# A minibinder against the periplasmic mercury ion-binding protein

The binder covers a patch of the periplasmic mercury ion-binding protein formed by two helical stretches and their adjoining loops. This surface includes a pair of cysteines and mixes aromatic and other nonpolar side chains with polar and charged ones.

Target sequence: MARLPIFLALAFLVSPHAASAAERTVTLTVDNMYCEACPYMVKKAIEHVSGVSKVTVSFKDKTAVVVFDDAKAGVKDLTSAATNAGFPSALKS

Starting binder, 78 residues: SLSRAEKAQRLMRAVHRAEQDEAARDSMIRLHERVLRRKNPGRPPKVPAGASRRERFKALLEQAIDQGLFQDLADDLQ

A model of the two together, with the target as the first chain:
Amino acid sequence: MARLPIFLALAFLVSPHAASAAERTVTLTVDNMYCEACPYMVKKAIEHVSGVSKVTVSFKDKTAVVVFDDAKAGVKDLTSAATNAGFPSALKS
Amino acid sequence: SLSRAEKAQRLMRAVHRAEQDEAARDSMIRLHERVLRRKNPGRPPKVPAGASRRERFKALLEQAIDQGLFQDLADDLQ
């Protein structure tokens, strides 16, 4: 009676326990947002990093909140993307 | 020669200037149109009918940024 059918094991195989799907959220400081278009430019620069799924930029707070797959990208990839788009960026401590 | 980050900061300052000054805006419109035409041969950039120069600038900027053309814009600024 304690034997689980092989079908349960197969269901787990087709539902990957997505070790590669580890979503992480970080907040970055973002400097040099002086222009009306700057938040849009920051958002798009970070979104082009592979593994990024959502970017929320706050012009008031000078921050970007980034949701990403940390198997595909690291924090340095995110800060470098913003910095290379003209917006010096760092992980907020 | 300027680094990637320095070229991008120059672009950001030029965008800011274009938001405030009509002559700078015209220059940035021409820059964005040139880059977009080069990257999209045979397909003119999309601008709303009757758009002001300010609206044209924003539309062209957003199209170029949506296509990831940050460095293309920054390189052509010189």

At the start, the binder's first helix lies across the target's loops, while its third and fourth helices meet the target helix carrying Y40, M41 and K44. All structures and binding outcomes here come from evaluating computed models, and none is measured. Each step makes one or more swaps in the template, meaning the best design so far.

## 1. E19D

In the E19D variant, the predicted interaction with the target is greatly weakened. The binder's E19, in helix 1, rests against target C35 and E36 and hydrogen bonds to the backbone of E36 and A37. Aspartate keeps the charge but is one carbon shorter, and the variant cannot be placed reliably on the target. Lost reach is a plausible cause, and E19 stays.

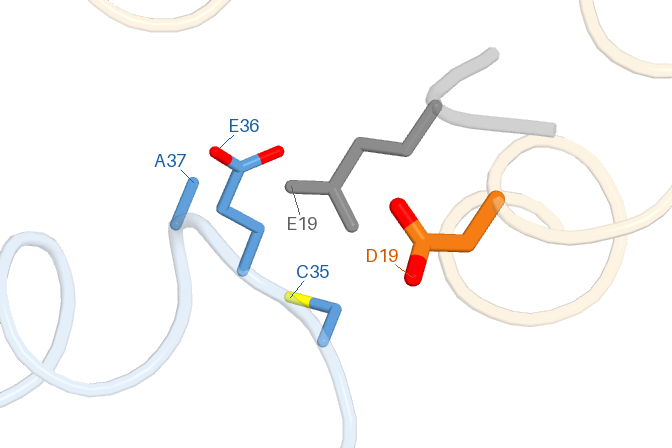
E19D beside target C35, E36 and A37, with the old side chain gray, the new one orange and target residues blue. These views use one predicted model apiece and draw its polar contacts as dashes; the text follows the consensus of the predictions, so the two can differ.

## 2. K58N

Carrying K58N, the binder is predicted to bind far less well than the template. Neither lysine nor asparagine at this helix 3 position keeps a stable contact with the target. Elsewhere, binder F70 loses its contact with target K44, but the contacts do little to explain so large a drop. K58 stays.

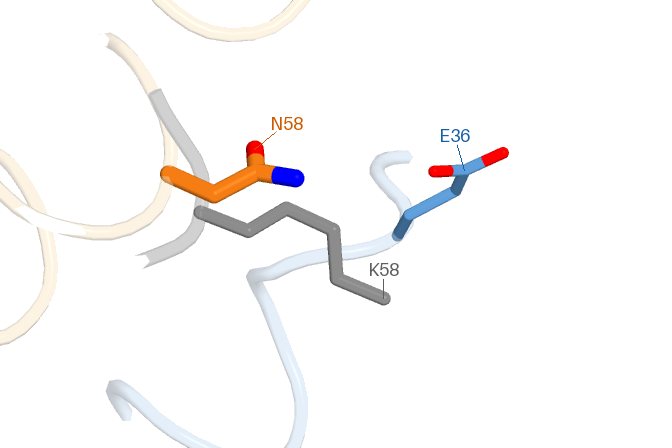
K58N, shown with target E36.

## 3. Q71H

The model suggests that Q71H leaves affinity about where it was. Glutamine, in binder helix 4, hydrogen bonds to the backbone of target N84, whereas histidine simply leans against that residue. Binder F70 again loses target K44, so that loss alone is unlikely to account for step 2. The swap is not kept.

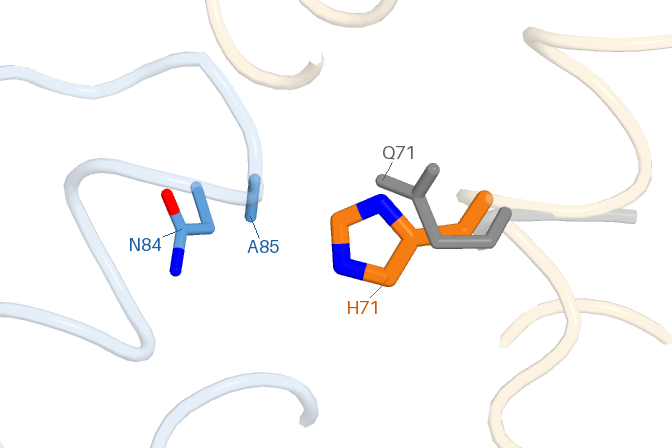
Q71H next to target N84 and A85.

## 4. R4K

Swapped into the template, R4K boosts predicted binding. Arginine in binder helix 1 lies against target N84, while the smaller lysine keeps the positive charge and only grazes it. Binder L61 also gains a contact with target A37. The benefit may come from a small change in how the binder sits, and R4K joins the template.

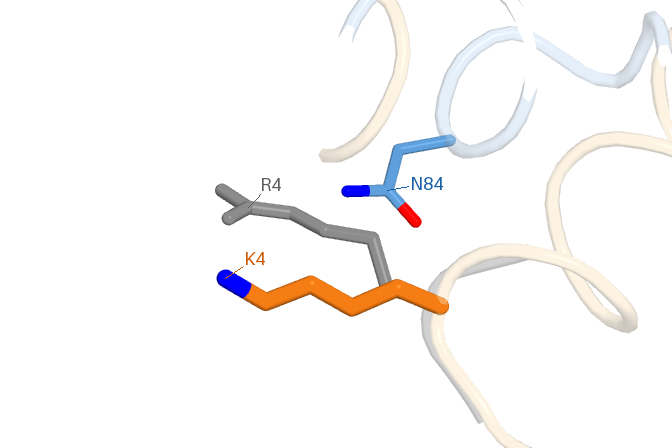
R4K beside target N84.

## 5. E19D

With E19D now made alongside K4, the modelled interaction is greatly weakened. Aspartate still touches target C35 and bonds to the backbone of E36, but it misses the backbone of A37 and remains near E36's negative charge.

Binder H16 and F70 lose contact with target C35 and K44, respectively, while binder V15 and L61 gain target C35 and M41. The shorter acid seems to keep the repulsion while giving up part of the hydrogen bonding. The template keeps E19.

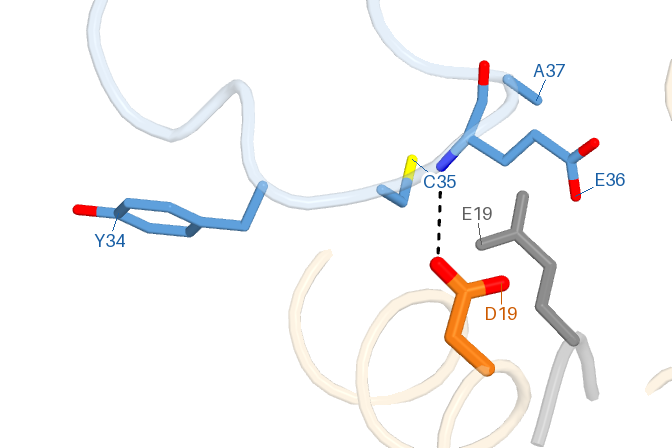
E19D among target Y34, C35, E36 and A37.

## 6. D66Y

With D66Y, the binder is severely impaired in computed binding relative to the template. D66, in binder helix 3, makes a hydrogen bond to target Y40, a salt bridge with K44 and a backbone hydrogen bond to H48. Tyrosine trades all of these for a contact with target H48, and contacts shift along binder helix 1 as well. A bulky neutral ring probably cannot stand in for the compact acid, and D66 is retained.

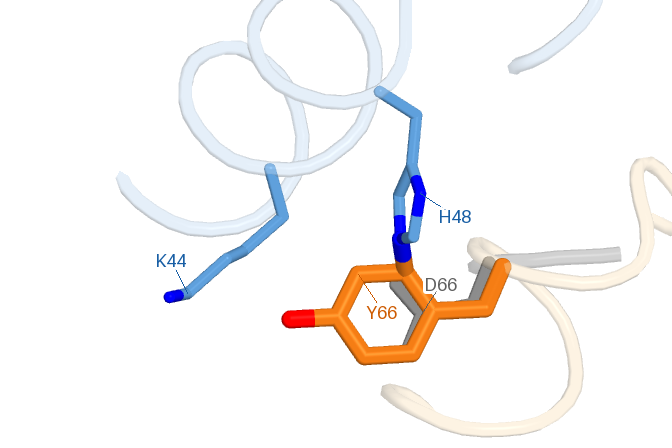
D66Y with target K44 and H48, the old binder laid onto the new pose.

## 7. D66S, Q67D and F70L

The model suggests that D66S, Q67D and F70L together leave affinity far lower than before. Serine loses the polar links of D66, and aspartate at 67 gives up a glancing contact with target H48. In binder helix 4, F70 spans target M41, K44, A45 and A85, of which leucine reaches only M41. Both the lost bonds and the reduced coverage could matter, but this step cannot separate them. None of the swaps is kept.

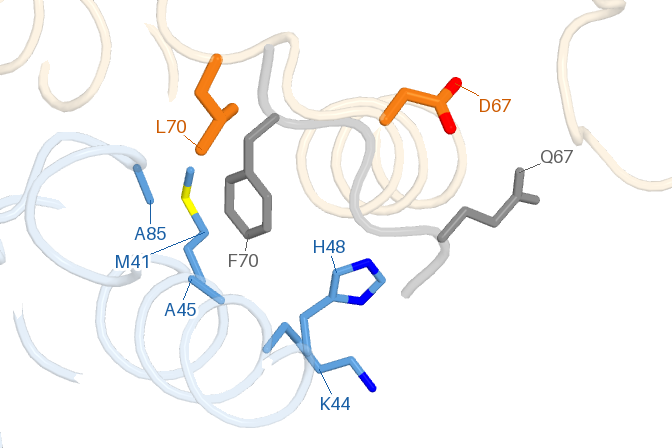
F70L and Q67D with target M41, K44, A45, H48 and A85.

## 8. D66E

Introduced into the template, D66E sharply impairs predicted binding. Glutamate keeps the hydrogen bond to target Y40 and the salt bridge with K44. However, the backbone hydrogen bond to target H48 disappears, as does the contact of binder L61 with target A37. Charge alone appears insufficient, perhaps because the extra carbon changes the spacing between the helices. D66 stays.

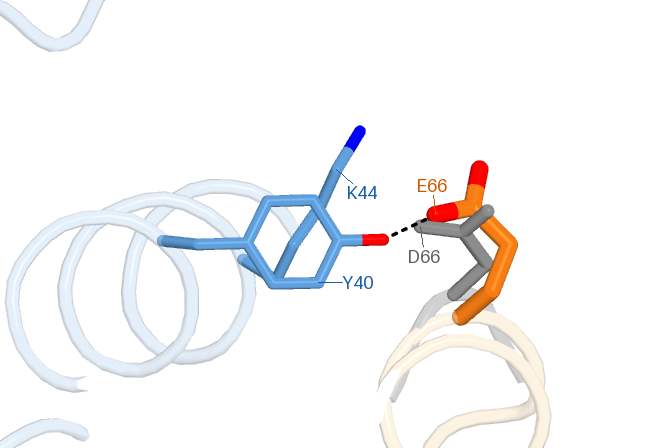
D66E facing target Y40 and K44.

## 9. A8G

In the A8G variant, the computed interaction is strengthened. Alanine in binder helix 1 sits against target A85, while glycine lightly brushes N84, A85 and G86. Nearby, binder K4 settles against target N84, binder A5 gains a backbone hydrogen bond to the same residue, and binder L11 meets target M41. The contact of binder L61 with target A37 is lost.

Glycine usually costs helix stability, but removing the methyl group may let this helix approach more closely. A8G is carried forward.

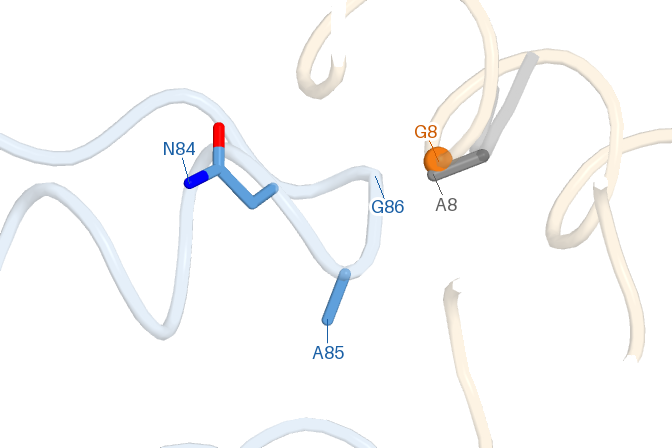
A8G opposite target N84, A85 and G86.

## 10. E19N

Carrying E19N, the binder is expected to bind much more weakly than the template. Asparagine makes only faint contact with target C35 and loses the hydrogen bonds to the backbone of E36 and A37. Removing the like charge near target E36 apparently does not make up for them, so E19 remains.

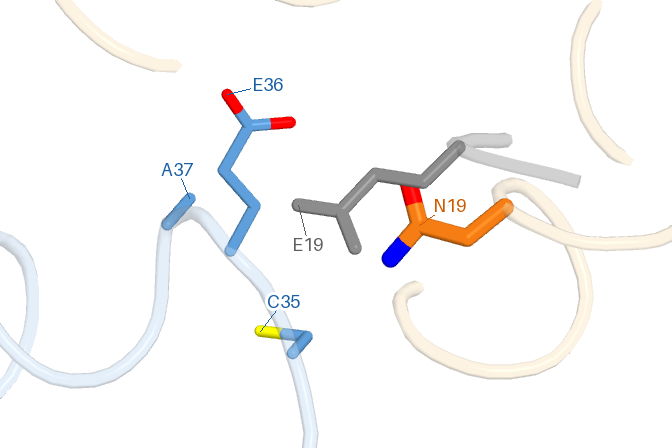
E19N near target C35, E36 and A37.

## 11. L11Q

According to the model, L11Q leaves affinity essentially as before. Leucine in binder helix 1 touches target M41, whereas glutamine has no lasting target contact. This nonpolar contact seems dispensable, which argues against it being the main source of the gain in step 9. The template keeps L11.

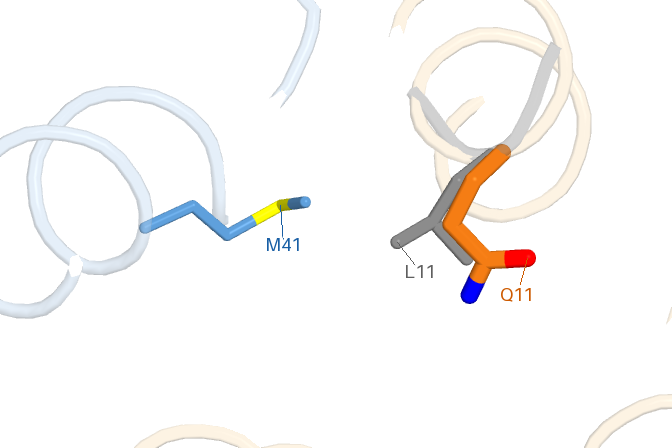
L11Q beside target M41.

## 12. Q71E

Placed in the template, Q71E does not appreciably alter predicted binding. Glutamate lacks the amide that can donate a hydrogen bond to the backbone of target N84, and it finds no other steady partner. Together with Q71H, this suggests that the bond contributes little. The swap is not adopted.

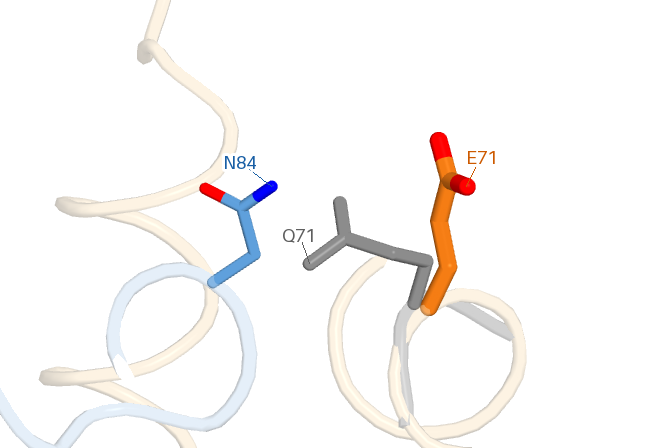
Q71E with target N84.

## 13. E19P

In the E19P variant, the predicted interaction is much weaker, and no dependable bound arrangement emerges. Proline has no side-chain group to replace glutamate's hydrogen bonds to the backbone of target E36 and A37, and it may also distort binder helix 1. The template is unchanged.

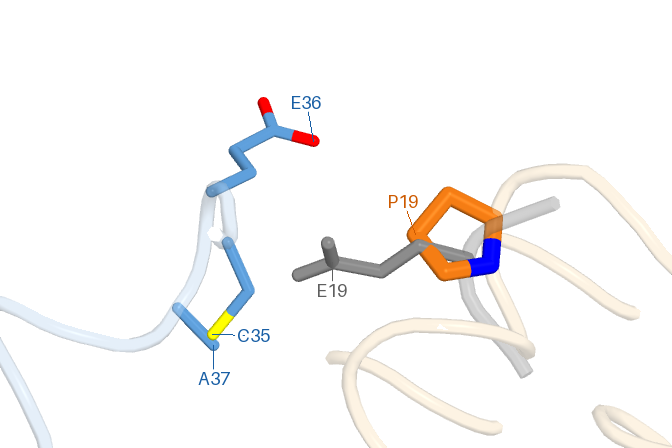
E19P with target C35, E36 and A37, the variant laid onto the earlier design's pose.

## 14. Q9D

With Q9D, the binder falls far below the template in modelled binding. Glutamine in binder helix 1 lies against target G86. Aspartate instead contacts target S58 and F59, hydrogen bonding to S58 and to the backbone of F59 and K60, outside the original patch.

Meanwhile, binder A5 loses its bond to target N84, and binder I65 loses target K44 and H48. The new bonds probably reflect a shifted, less favorable placement of the binder. Q9 is retained.

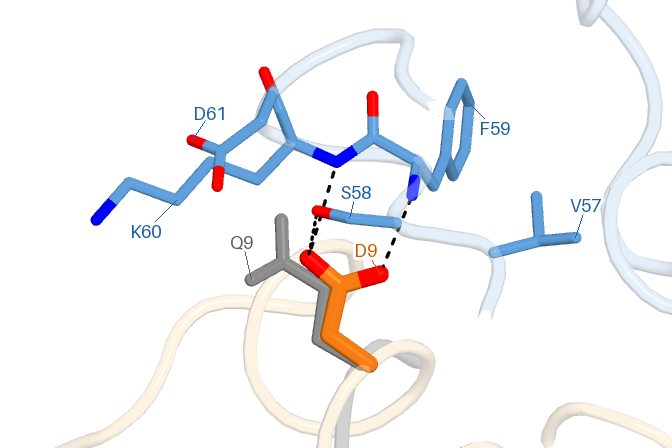
Q9D with target V57, S58, F59, K60 and D61, the old binder laid onto the new pose.

## 15. M12V, H32L and I65L

The model suggests that M12V, H32L and I65L together leave affinity higher than before. In binder helix 1, methionine contacts target N32, Y34, C38 and F87, while the compact valine lies against Y34, G86 and F87. Position 32, in binder helix 2, has no stable target contact with either side chain. Leucine at 65 preserves isoleucine's contacts with target Y40, M41 and K44 and its backbone hydrogen bond to H48.

Binder A5 and Q71 lose their bonds to target N84. Valine may fit the target's loops better, but no single swap can be credited. All three enter the template.

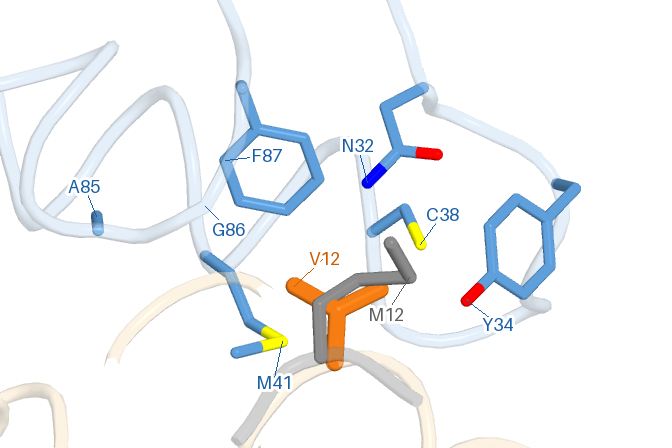
M12V with target N32, Y34, C38, M41, A85, G86 and F87.

## 16. R13A, L65P and F70Y

Swapped in together, R13A, L65P and F70Y strongly impair predicted binding. Alanine at 13 replaces a light touch on target Y34 with a backbone hydrogen bond. Proline at 65 gives up leucine's close contacts and only skims target K44, A45 and H48, while tyrosine at 70 retains just target M41. Binder D66 also loses its polar links to target Y40, K44 and H48.

Proline may disturb helix 3, and the added hydroxyl may suit the site of F70 poorly, though neither effect is isolated. These swaps are dropped.

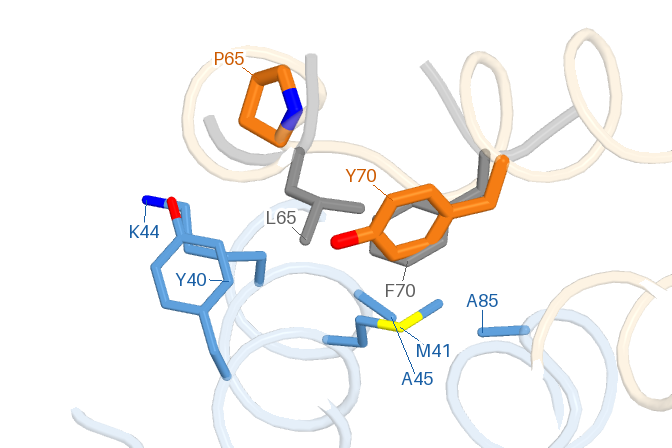
F70Y and L65P with target Y40, M41, K44, A45 and A85.

## The resulting design

The best design overall comes from step 15 and carries R4K, A8G, M12V, H32L and I65L. It is predicted to bind far better than the starting binder, and its interface is modelled with confidence.

Final binder: SLSKAEKGQRLVRAVHRAEQDEAARDSMIRLLERVLRRKNPGRPPKVPAGASRRERFKALLEQALDQGLFQDLADDLQ

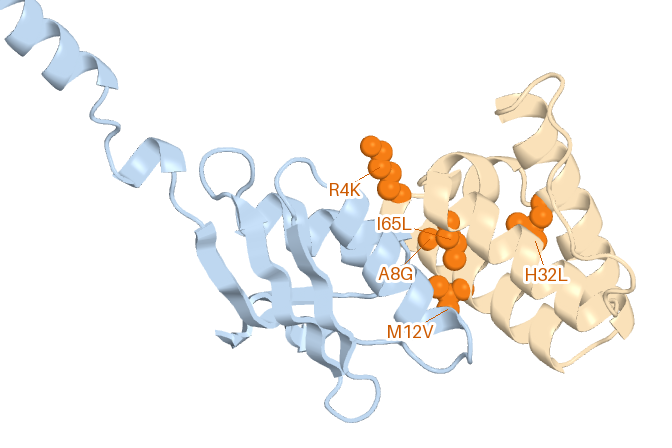
The whole final complex, with the target pale blue, the binder pale orange and side chains that differ from the start as orange spheres.

## What this target wants from a binder

The predictions favor two acidic anchors, each of a particular length. Glutamate at binder position 19 reaches the backbone of target E36 and A37, and aspartate, asparagine and proline all fare much worse. Aspartate at binder position 66 engages target Y40, K44 and H48, and even glutamate is a poor substitute.

Along binder helix 1, the favored residues are lysine at 4, glycine at 8 and glutamine at 9, facing target N84 to G86. Nonpolar coverage comes from binder V12 against target Y34 and F87, binder L65 against target Y40, M41 and K44, and binder F70 across target M41, K44, A45 and A85. The evidence for these last three positions comes only from combined swaps.

Binder positions 11 and 71 tolerate the replacements tried. The predictions argue against changing either anchor, placing aspartate at 9 or putting proline in the contacting helices. They also favor keeping binder K58, a reminder that a residue with no steady target contact is not necessarily free to change.